Researcher: The target is a bacterial TfoX N-terminal domain-containing protein: MATRRETADFILHKLGHPERFSVKAMFGEFALYADGRPVAFICDDQLFVKIMPESAALDRCERGHAYPGSKPYYLVSEDMIGSERELPAILLRMAEVLPLPKARRKKASKG

The starting nanobody, numbered sequentially along its chain, is: DVQLVESGGGLVQAGGSLRVSCAASGRTFDIDGYGWFRQAPGKEREFVAAIARIFGLKYYADSVKGRFTISRDSAKNTVYLQMNSLKPEDTAVYYCAAAVGGSEDPPSNRRAYNYWGQGTQVTVSS

This is the structural model for those sequences.
């Protein structure tokens, strides 16, 4: 399994708001961040959005697994990425209730 | 600046179980994922399992699927490999690896990893 950088860039382009959405490479796939919180995973060139109350508007999506035995995610089709105009707002609302990752500080003994 | 220390290796009979651990120290907040690799005498180092920090995604080599389980305790900065139904072919030095700074390489590729432990010996007798 792998995701092309072009796929991640396409998704970012369709979401808009370039100062609010970003991706980080992860083992040949990407994590998608909204306002600094990880809200989705881009795996096998497909968008998987975390299932939580704030993403419930995506309930019509099929569920998918990033690998056998993983928990389910909303599998958001390419057509929906381009046509679901509420998707950016949904992801941003998810980010509002998710914790920011801890600030990273350089420490000699940080383990 | 990440240090990885494996432990828990040993001698076990075929069909048995063993858990190896990897304790990470240093700049552990920068770690995006961990991998386990192994190297048997006279063979290339091969991929066993990996776990991504984000979403907890897990990856396994075909030869260990269903028998080995990777897990992580983020509070302890420790990664575990639970090895069940062990075979003599699993005999190897097991190495822990850590990926920092994001990698576009798949978890099975050694180039995905920036830091490596010293290894722990696992010996499976018939």
């Amino acid at each position: 399994m792998a995701t092309r950088r072009e796929t991640a860039d396409f998704i970012l382009h369709k979401l808009g708001h370039p100062e609010r959405f970003s991706v980080k490479a992860m083992f040949g796939e990407f994590a998608l961040y909204a306002d600094g919180r990880p809200v989705a995973f881009i795996c096998d060139d497909q968008l998987f959005v975390k299932i939580m109350p704030e993403s419930a508007a995506l309930d019509r999506c099929e569920r998918g697994h990033a690998y056998p035995g993983s928990k389910p995610y909303y599998l958001v089709s390419e057509d929906m990425i381009g046509s679901e105009r509420e998707l950016p707002a949904i992801l941003l609302r998810m980010a509002e209730v998710l914790p920011l990752p801890k600030a990273r500080r350089k420490k000699a003994s940080k383990g | 600046d990440v240090q990885l220390v494996e432990s828990g290796g040993g001698l076990v009979q075929a069909g048995g179980s063993l858990r190896v651990s990897c304790a990470a120290s240093g700049r552990t907040f920068d770690i995006d994922g961990y991998g386990w690799f192994r190297q048997a005498p006279g063979k290339e180092r091969e991929f066993v399992a990996a776990i991504a920090r984000i979403f907890g995604l897990k990856y396994y080599a075909d030869s260990v699927k269903g028998r080995f389980t990777i897990s992580r305790d983020s509070a302890k900065n420790t990664v575990y490999l639970q090895m069940n139904s062990l075979k003599p072919e699993d005999t190897a030095v097991y190495y822990c690896a850590a990926a920092v700074g994001g990698s576009e390489d798949p978890p099975s590729n050694r180039r995905a990893y920036n830091y490596w432990g010293q290894g722990t010996q696992v010996t499976v007798s018939s």

Every structure here, and every gain, loss or tie, is computed rather than measured.

Is G56R a gain-of-affinity mutation?

Modeller: No, predicted affinity falls. The binder's Gly56, in CDR2, just brushes target Tyr67, and with arginine there the nanobody finds no reliable binding position. A long, charged side chain may be hard to accommodate in this loop.

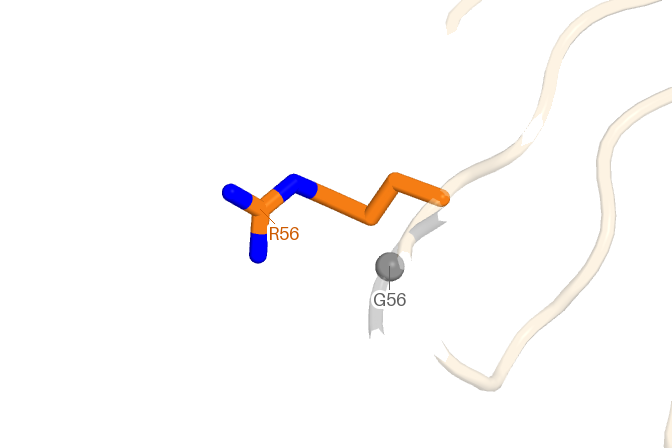
G56R is shown with no target residue near enough to draw; close-ups use gray for old side chains, orange for new and blue for the target. Dashes in these pictures mark polar contacts in a single prediction; some don't hold up in repeat predictions, and the text doesn't count them.

Researcher: Would you keep the R27I variant or drop it?

Modeller: Either way; predicted binding hardly shifts, so the template stays. Arg27 in CDR1 lies near the similarly charged target Lys106. Isoleucine removes that pairing and makes no lasting contact, while binder Asp30 meets target Arg104. Any repulsion was probably minor.

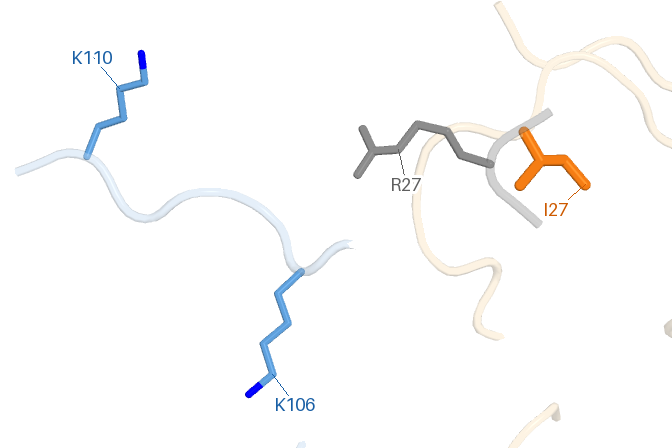
R27I is shown with target Lys106 and Lys110.

Researcher: How do A50T, G56P and Y113H together compare with the template?

Modeller: They are predicted to roughly match it, and aren't carried forward. In CDR2, Thr50 loses alanine's faint touch on target Phe27, while Pro56 rests against target Tyr73. In CDR3, His113 meets Phe27 as tyrosine did. Elsewhere, binder Phe55 gains target Met26 and Ala31, and binder Tyr59 hydrogen-bonds to target Glu29, but binder Ala52, Ile54 and Leu57 lose hydrophobic contacts. These changes may cancel.

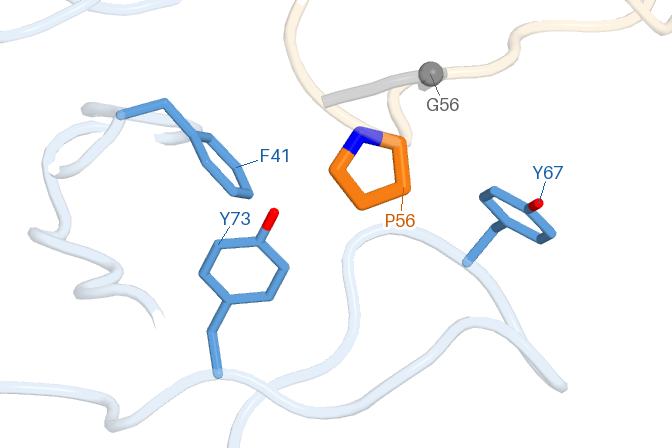
G56P is shown with target Phe41, Tyr67 and Tyr73.

Researcher: Say we engineer in L57E, D105L and P107D. Gain, loss or no real change?

Modeller: A large predicted loss, with no dependable pose. In the template, Leu57 of CDR2 lies against target Phe41 and Tyr67. In CDR3, Asp105 makes a backbone hydrogen bond with target Gly28, and Pro107 sits against target Phe27. Putting carboxylates against aromatic rings is plausibly costly, though no single mutation can be blamed.

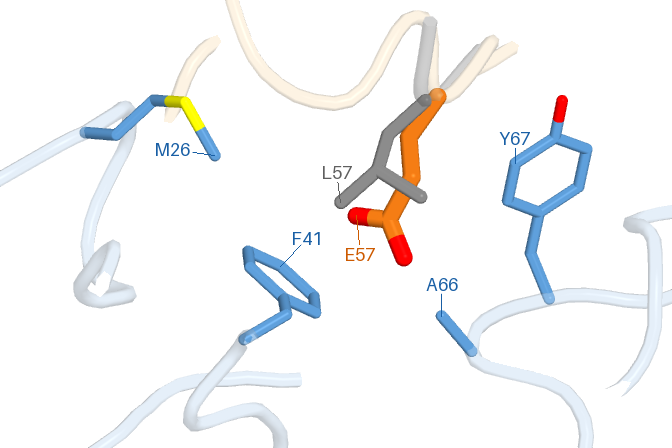
L57E is overlaid on the template's pose with target Met26, Phe41, Ala66 and Tyr67.

Researcher: Does E104S raise affinity?

Modeller: Yes, predicted affinity improves, and this becomes the template. Glu104 in CDR3 forms a salt bridge with target Arg5, whereas serine only grazes target Ala25 and Gly28. Binder Leu57 also loses target Tyr67. The contacts don't explain the gain, though a smaller residue may sit more easily beside the target's loop.

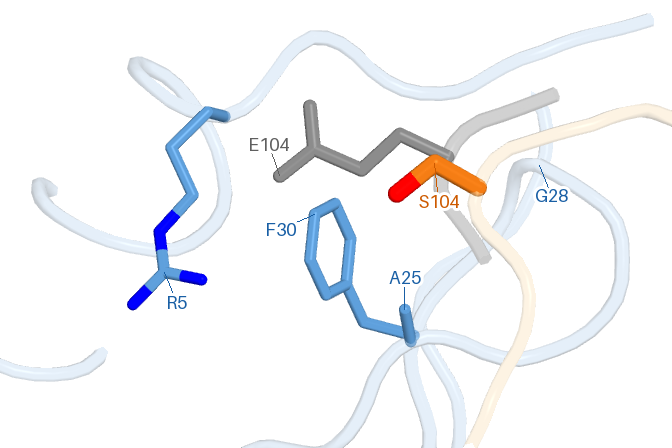
E104S is shown with target Arg5, Ala25, Gly28 and Phe30.

Researcher: Keep P107Y or drop it?

Modeller: Drop it; modelled binding suffers. Tyrosine touches target Phe27 as proline does, but binder Ser103 loses its backbone hydrogen bond to target Gly28. Proline's rigid ring may hold CDR3 in the shape that this pairing needs.

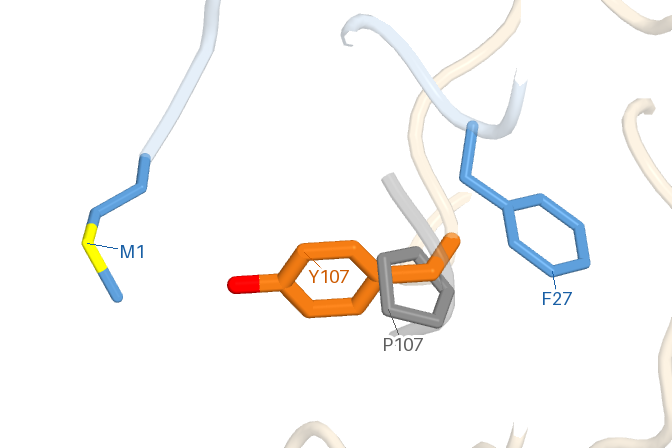
P107Y is shown with target Met1 and Phe27.

Researcher: How does S103Y measure up against the template?

Modeller: It is expected to underperform badly. Ser103 in CDR3 hydrogen-bonds, backbone to backbone, with target Phe27 and Gly28, and the tyrosine variant has no settled pose. Such close approach of two backbones probably leaves little room for a ring.

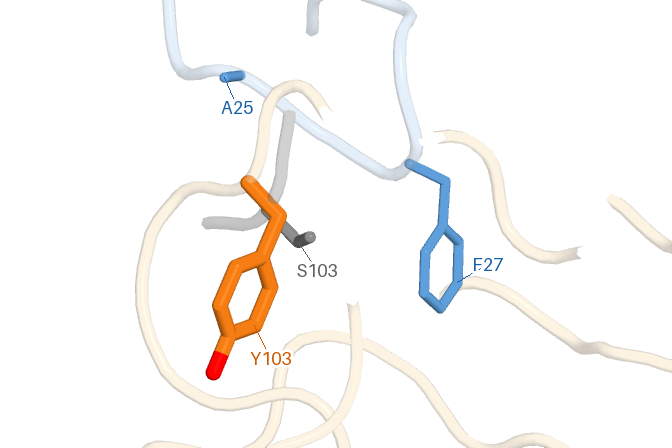
S103Y is shown with target Ala25 and Phe27.

Researcher: Suppose we introduce P107K. Gain, loss or neither?

Modeller: A large computed loss. Proline's contact with target Phe27 gives way to a complex that can't be placed reliably. Like tyrosine, lysine lacks proline's backbone constraint, and it also brings a charge to a nonpolar contact.

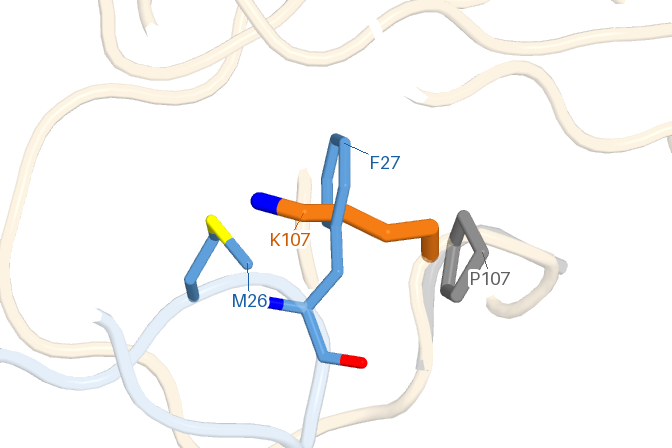
P107K is overlaid on the template's pose with target Met26 and Phe27.

Researcher: Is F29L an affinity-raising mutation?

Modeller: No, predicted affinity is essentially unchanged, and the template stands. Phe29 in CDR1 leans on target Ala103, Arg104 and Arg105, while leucine only skims Ala103. Contact with this basic tail of the target seems to contribute little.

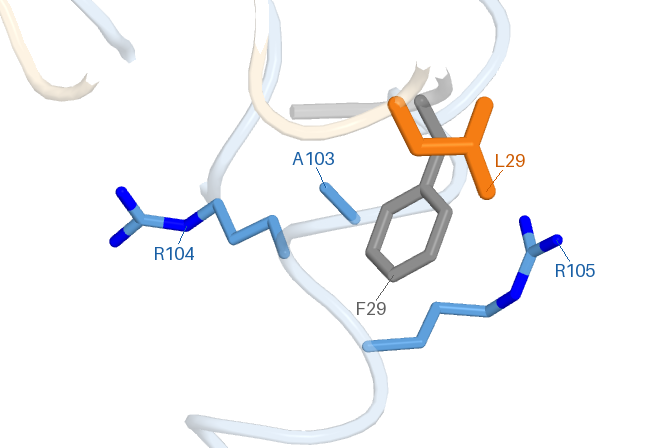
F29L is shown with target Ala103, Arg104 and Arg105.

Researcher: Would you hold on to G33A?

Modeller: No, drop it; predicted binding weakens. Gly33 in CDR1 lies at the edge of contact with target Phe27, and alanine leaves the pose uncertain. Even a methyl group may crowd that ring, or the binder may need glycine's backbone freedom.

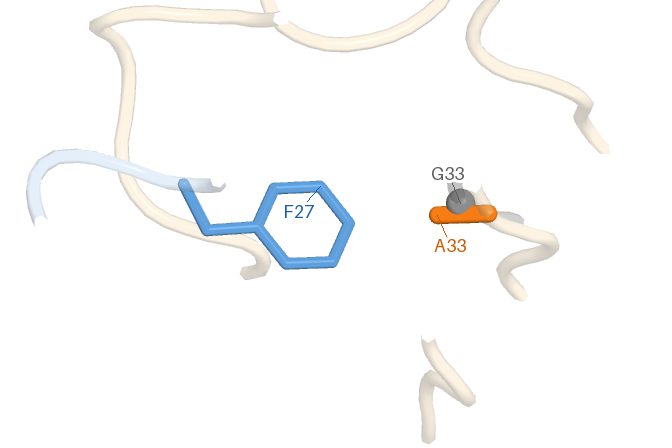
G33A is shown with target Phe27.

Researcher: Evaluate S103D against the template.

Modeller: It is predicted to fall far short. Serine's backbone pairing with target Phe27 and Gly28 is replaced by no trustworthy arrangement. Aspartate is much smaller than tyrosine yet also fares badly, suggesting that this spot tolerates little added bulk, and perhaps no charge.

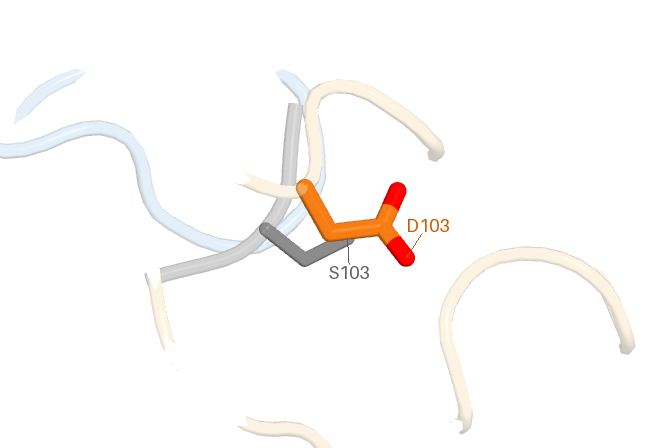
S103D is shown with no target residue near enough to draw.

Researcher: Say we put in A99D. Gain, loss or no real change?

Modeller: A predicted gain, making this the new template. Position 99, at the start of CDR3, touches target Phe27 as either alanine or aspartate, and binder Ala50 now sits against that ring too. The ring may be seated more snugly, but the contacts don't show why a carboxylate helps.

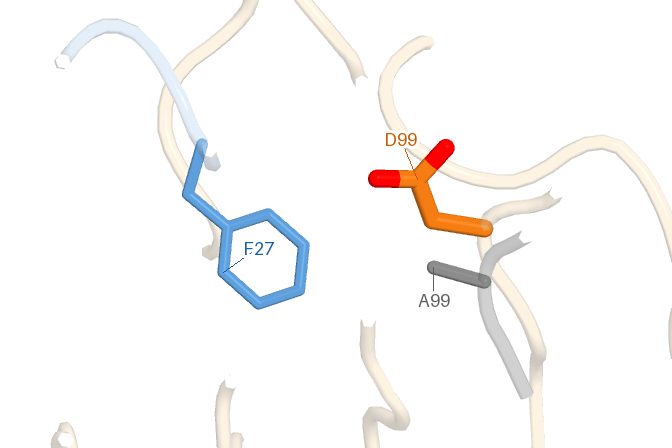
A99D is shown with target Phe27.

Researcher: Do F29P, S104N and Y113H together increase affinity?

Modeller: No, they reduce predicted affinity. At binder position 29, a light touch on target Lys102 and Ala103 becomes one on Arg104. Asn104 grazes target Ala25 and Gly28 as serine does, and His113 keeps tyrosine's contact with target Phe27. Such similar contacts don't account for the loss or identify its source.

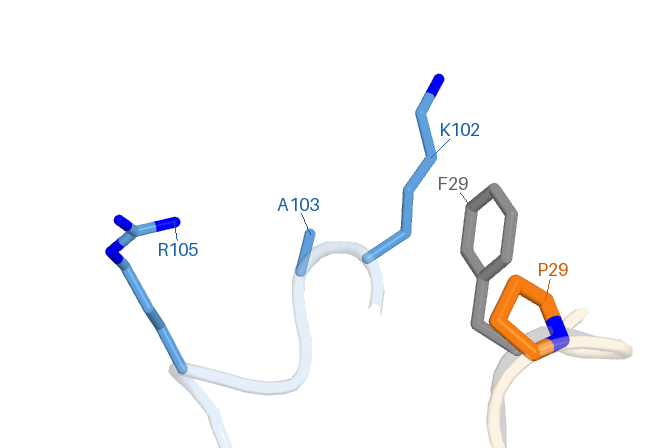
F29P is shown with target Lys102, Ala103 and Arg105.

Researcher: Keep or drop a variant with A52G, L57N and K58R?

Modeller: Drop it; predicted binding suffers greatly, and no clear pose emerges. All are in CDR2, where Ala52 meets target Met26 and Phe27, Leu57 meets Met26 and Phe41, and Lys58 meets Tyr67. Glycine and asparagine remove nonpolar surface facing a hydrophobic patch, a plausible cause, although the mutations aren't separated.

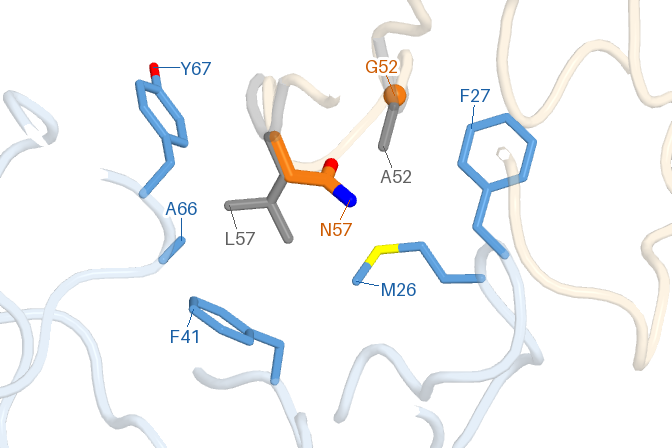
L57N and A52G are overlaid on the template's pose with target Met26, Phe27, Phe41, Ala66 and Tyr67.

Researcher: How does K58I compare with the template?

Modeller: It is expected to match it, so lysine stays. Both side chains lie against target Tyr67, and binder Leu57 regains contact with that ring. Lysine's charge appears dispensable here.

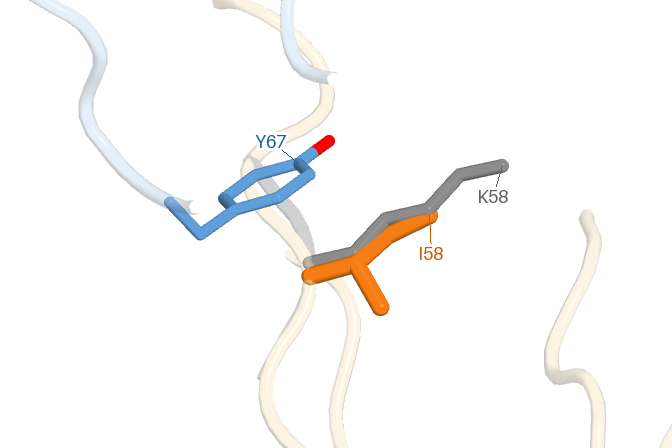
K58I is shown with target Tyr67.

Researcher: If we make F55L, is that a gain, a loss or neither?

Modeller: A large modelled loss. Phe55 in CDR2 nestles among target Pro38, Val39, Ala40, Phe41, Lys50 and Tyr73, and with leucine the binder has no convincing placement. Hydrophobicity alone seems insufficient; the broad, flat ring probably fills this site as a branched chain cannot.

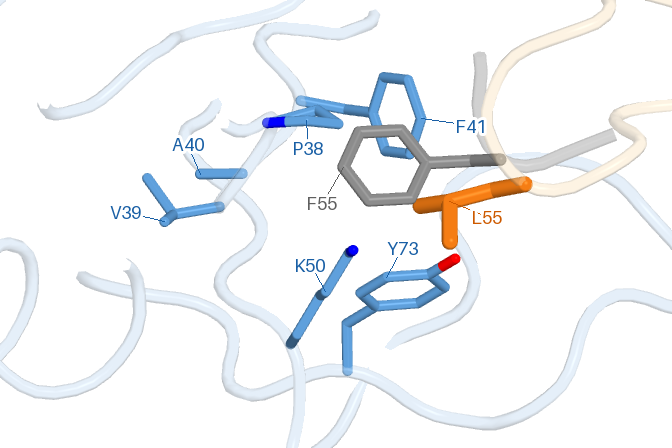
F55L is shown with target Pro38, Val39, Ala40, Phe41, Lys50 and Tyr73.

Researcher: Is the combination of G102H, P107E and Y113H a gain in affinity?

Modeller: No, predicted affinity drops sharply, and the binder shifts position. In CDR3, Gly102 brushes target Lys24 and Ala25, but histidine brushes only Lys24. Glu107 and His113 lose their predecessors' hold on target Phe27, as do binder Ala52 and Tyr59. Binder Phe37 meets that ring instead, and Tyr59 turns to target Met26 and Glu29. The loss fits the other Pro107 replacements, though this variant can't isolate it.

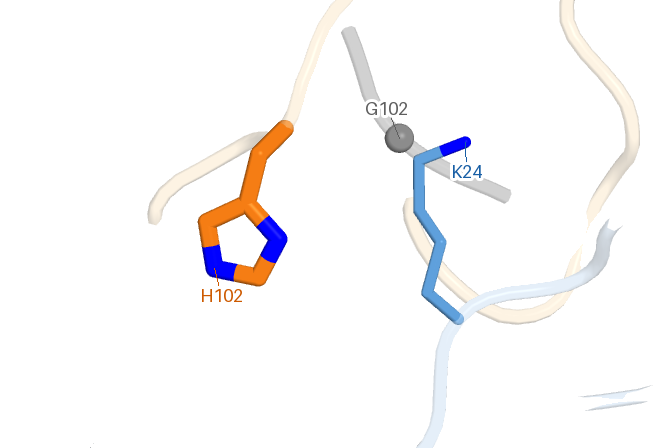
G102H is shown with target Lys24, with the template overlaid on the variant's pose.

Researcher: Would you keep or drop I54V, D105R and N109S as a set?

Modeller: Keep them; predicted binding improves, and they join the template. Val54 in CDR2 retains isoleucine's contact with target Pro38 but releases Met26. Arg105 preserves aspartate's backbone hydrogen bond to target Gly28, despite the reversed charge. Position 109 in CDR3 has no persistent target contact before or after. Binder Leu57 gains target Ala66 and Tyr67, which may help, but no mutation earns individual credit.

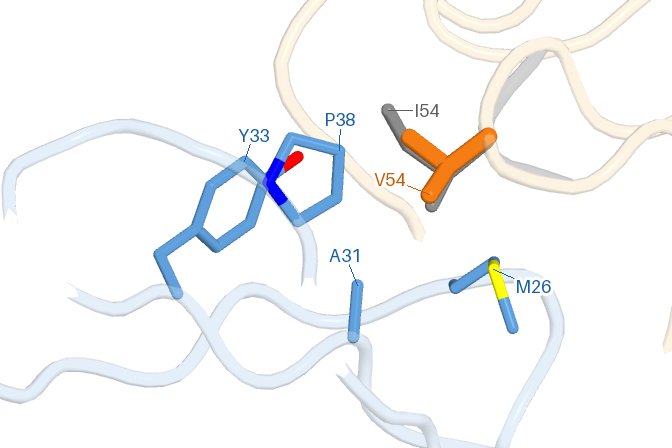
I54V is shown with target Met26, Ala31, Tyr33 and Pro38.

Researcher: Assess Y34S against the template.

Modeller: It is predicted to perform about equally, and isn't adopted. Position 34 in CDR1 only skirts target Phe27 as either tyrosine or serine, while binder Val54 picks up target Ala31. This tyrosine's ring seems to add little.

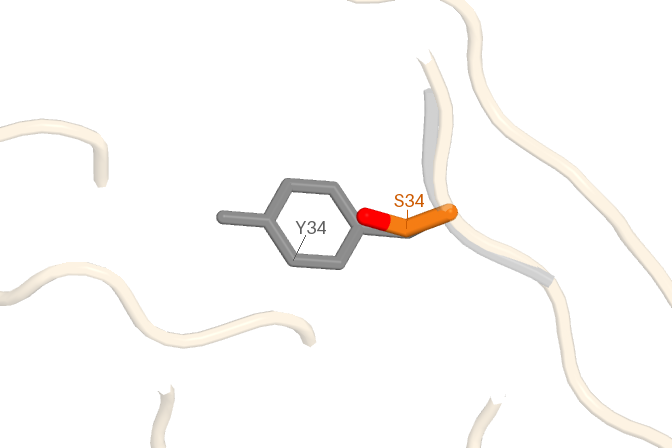
Y34S is shown with no target residue near enough to draw.

Researcher: Which design is best overall?

Modeller: The one carrying I54V, A99D, E104S, D105R and N109S. It is predicted to bind far better than the starting nanobody, with moderate confidence in its interface. Its sequence is: DVQLVESGGGLVQAGGSLRVSCAASGRTFDIDGYGWFRQAPGKEREFVAAIARVFGLKYYADSVKGRFTISRDSAKNTVYLQMNSLKPEDTAVYYCAADVGGSSRPPSSRRAYNYWGQGTQVTVSS

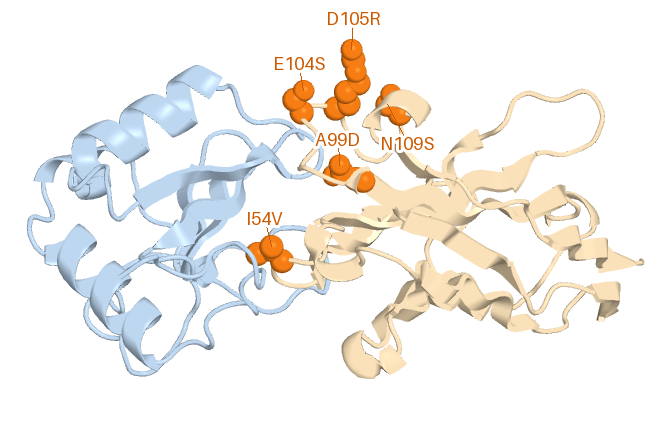
The final complex is shown with the target pale blue, the binder pale orange and side chains that differ from the start as orange spheres.

Researcher: What does this target want from a binder?

Modeller: The predictions favor a close, largely nonpolar fit around target Phe27, supplied by binder Ala50, Ala52, Tyr59, Pro107, Ala112 and Tyr113, with glycine at 33. They also favor an aromatic ring at binder position 55 against the target strand from Pro38 to Phe41, flanked by hydrophobic Val54 and Leu57.

CDR3 pairs its backbone with target Phe27 and Gly28 through positions 103 and 105. It does best with serine at 103 and 104 and proline at 107, while 105 accommodates either charge. Binder Asp32 keeps a salt bridge to target Lys24, and aspartate at 99 is favored for unclear reasons. Binder positions 27, 29, 34 and 58 each tolerate a replacement.

The models argue against enlarging Gly33 or Ser103, replacing Pro107, trading Phe55 for leucine or putting arginine at 56. Polar residues at 57 also look risky, though that evidence comes only from combined mutations.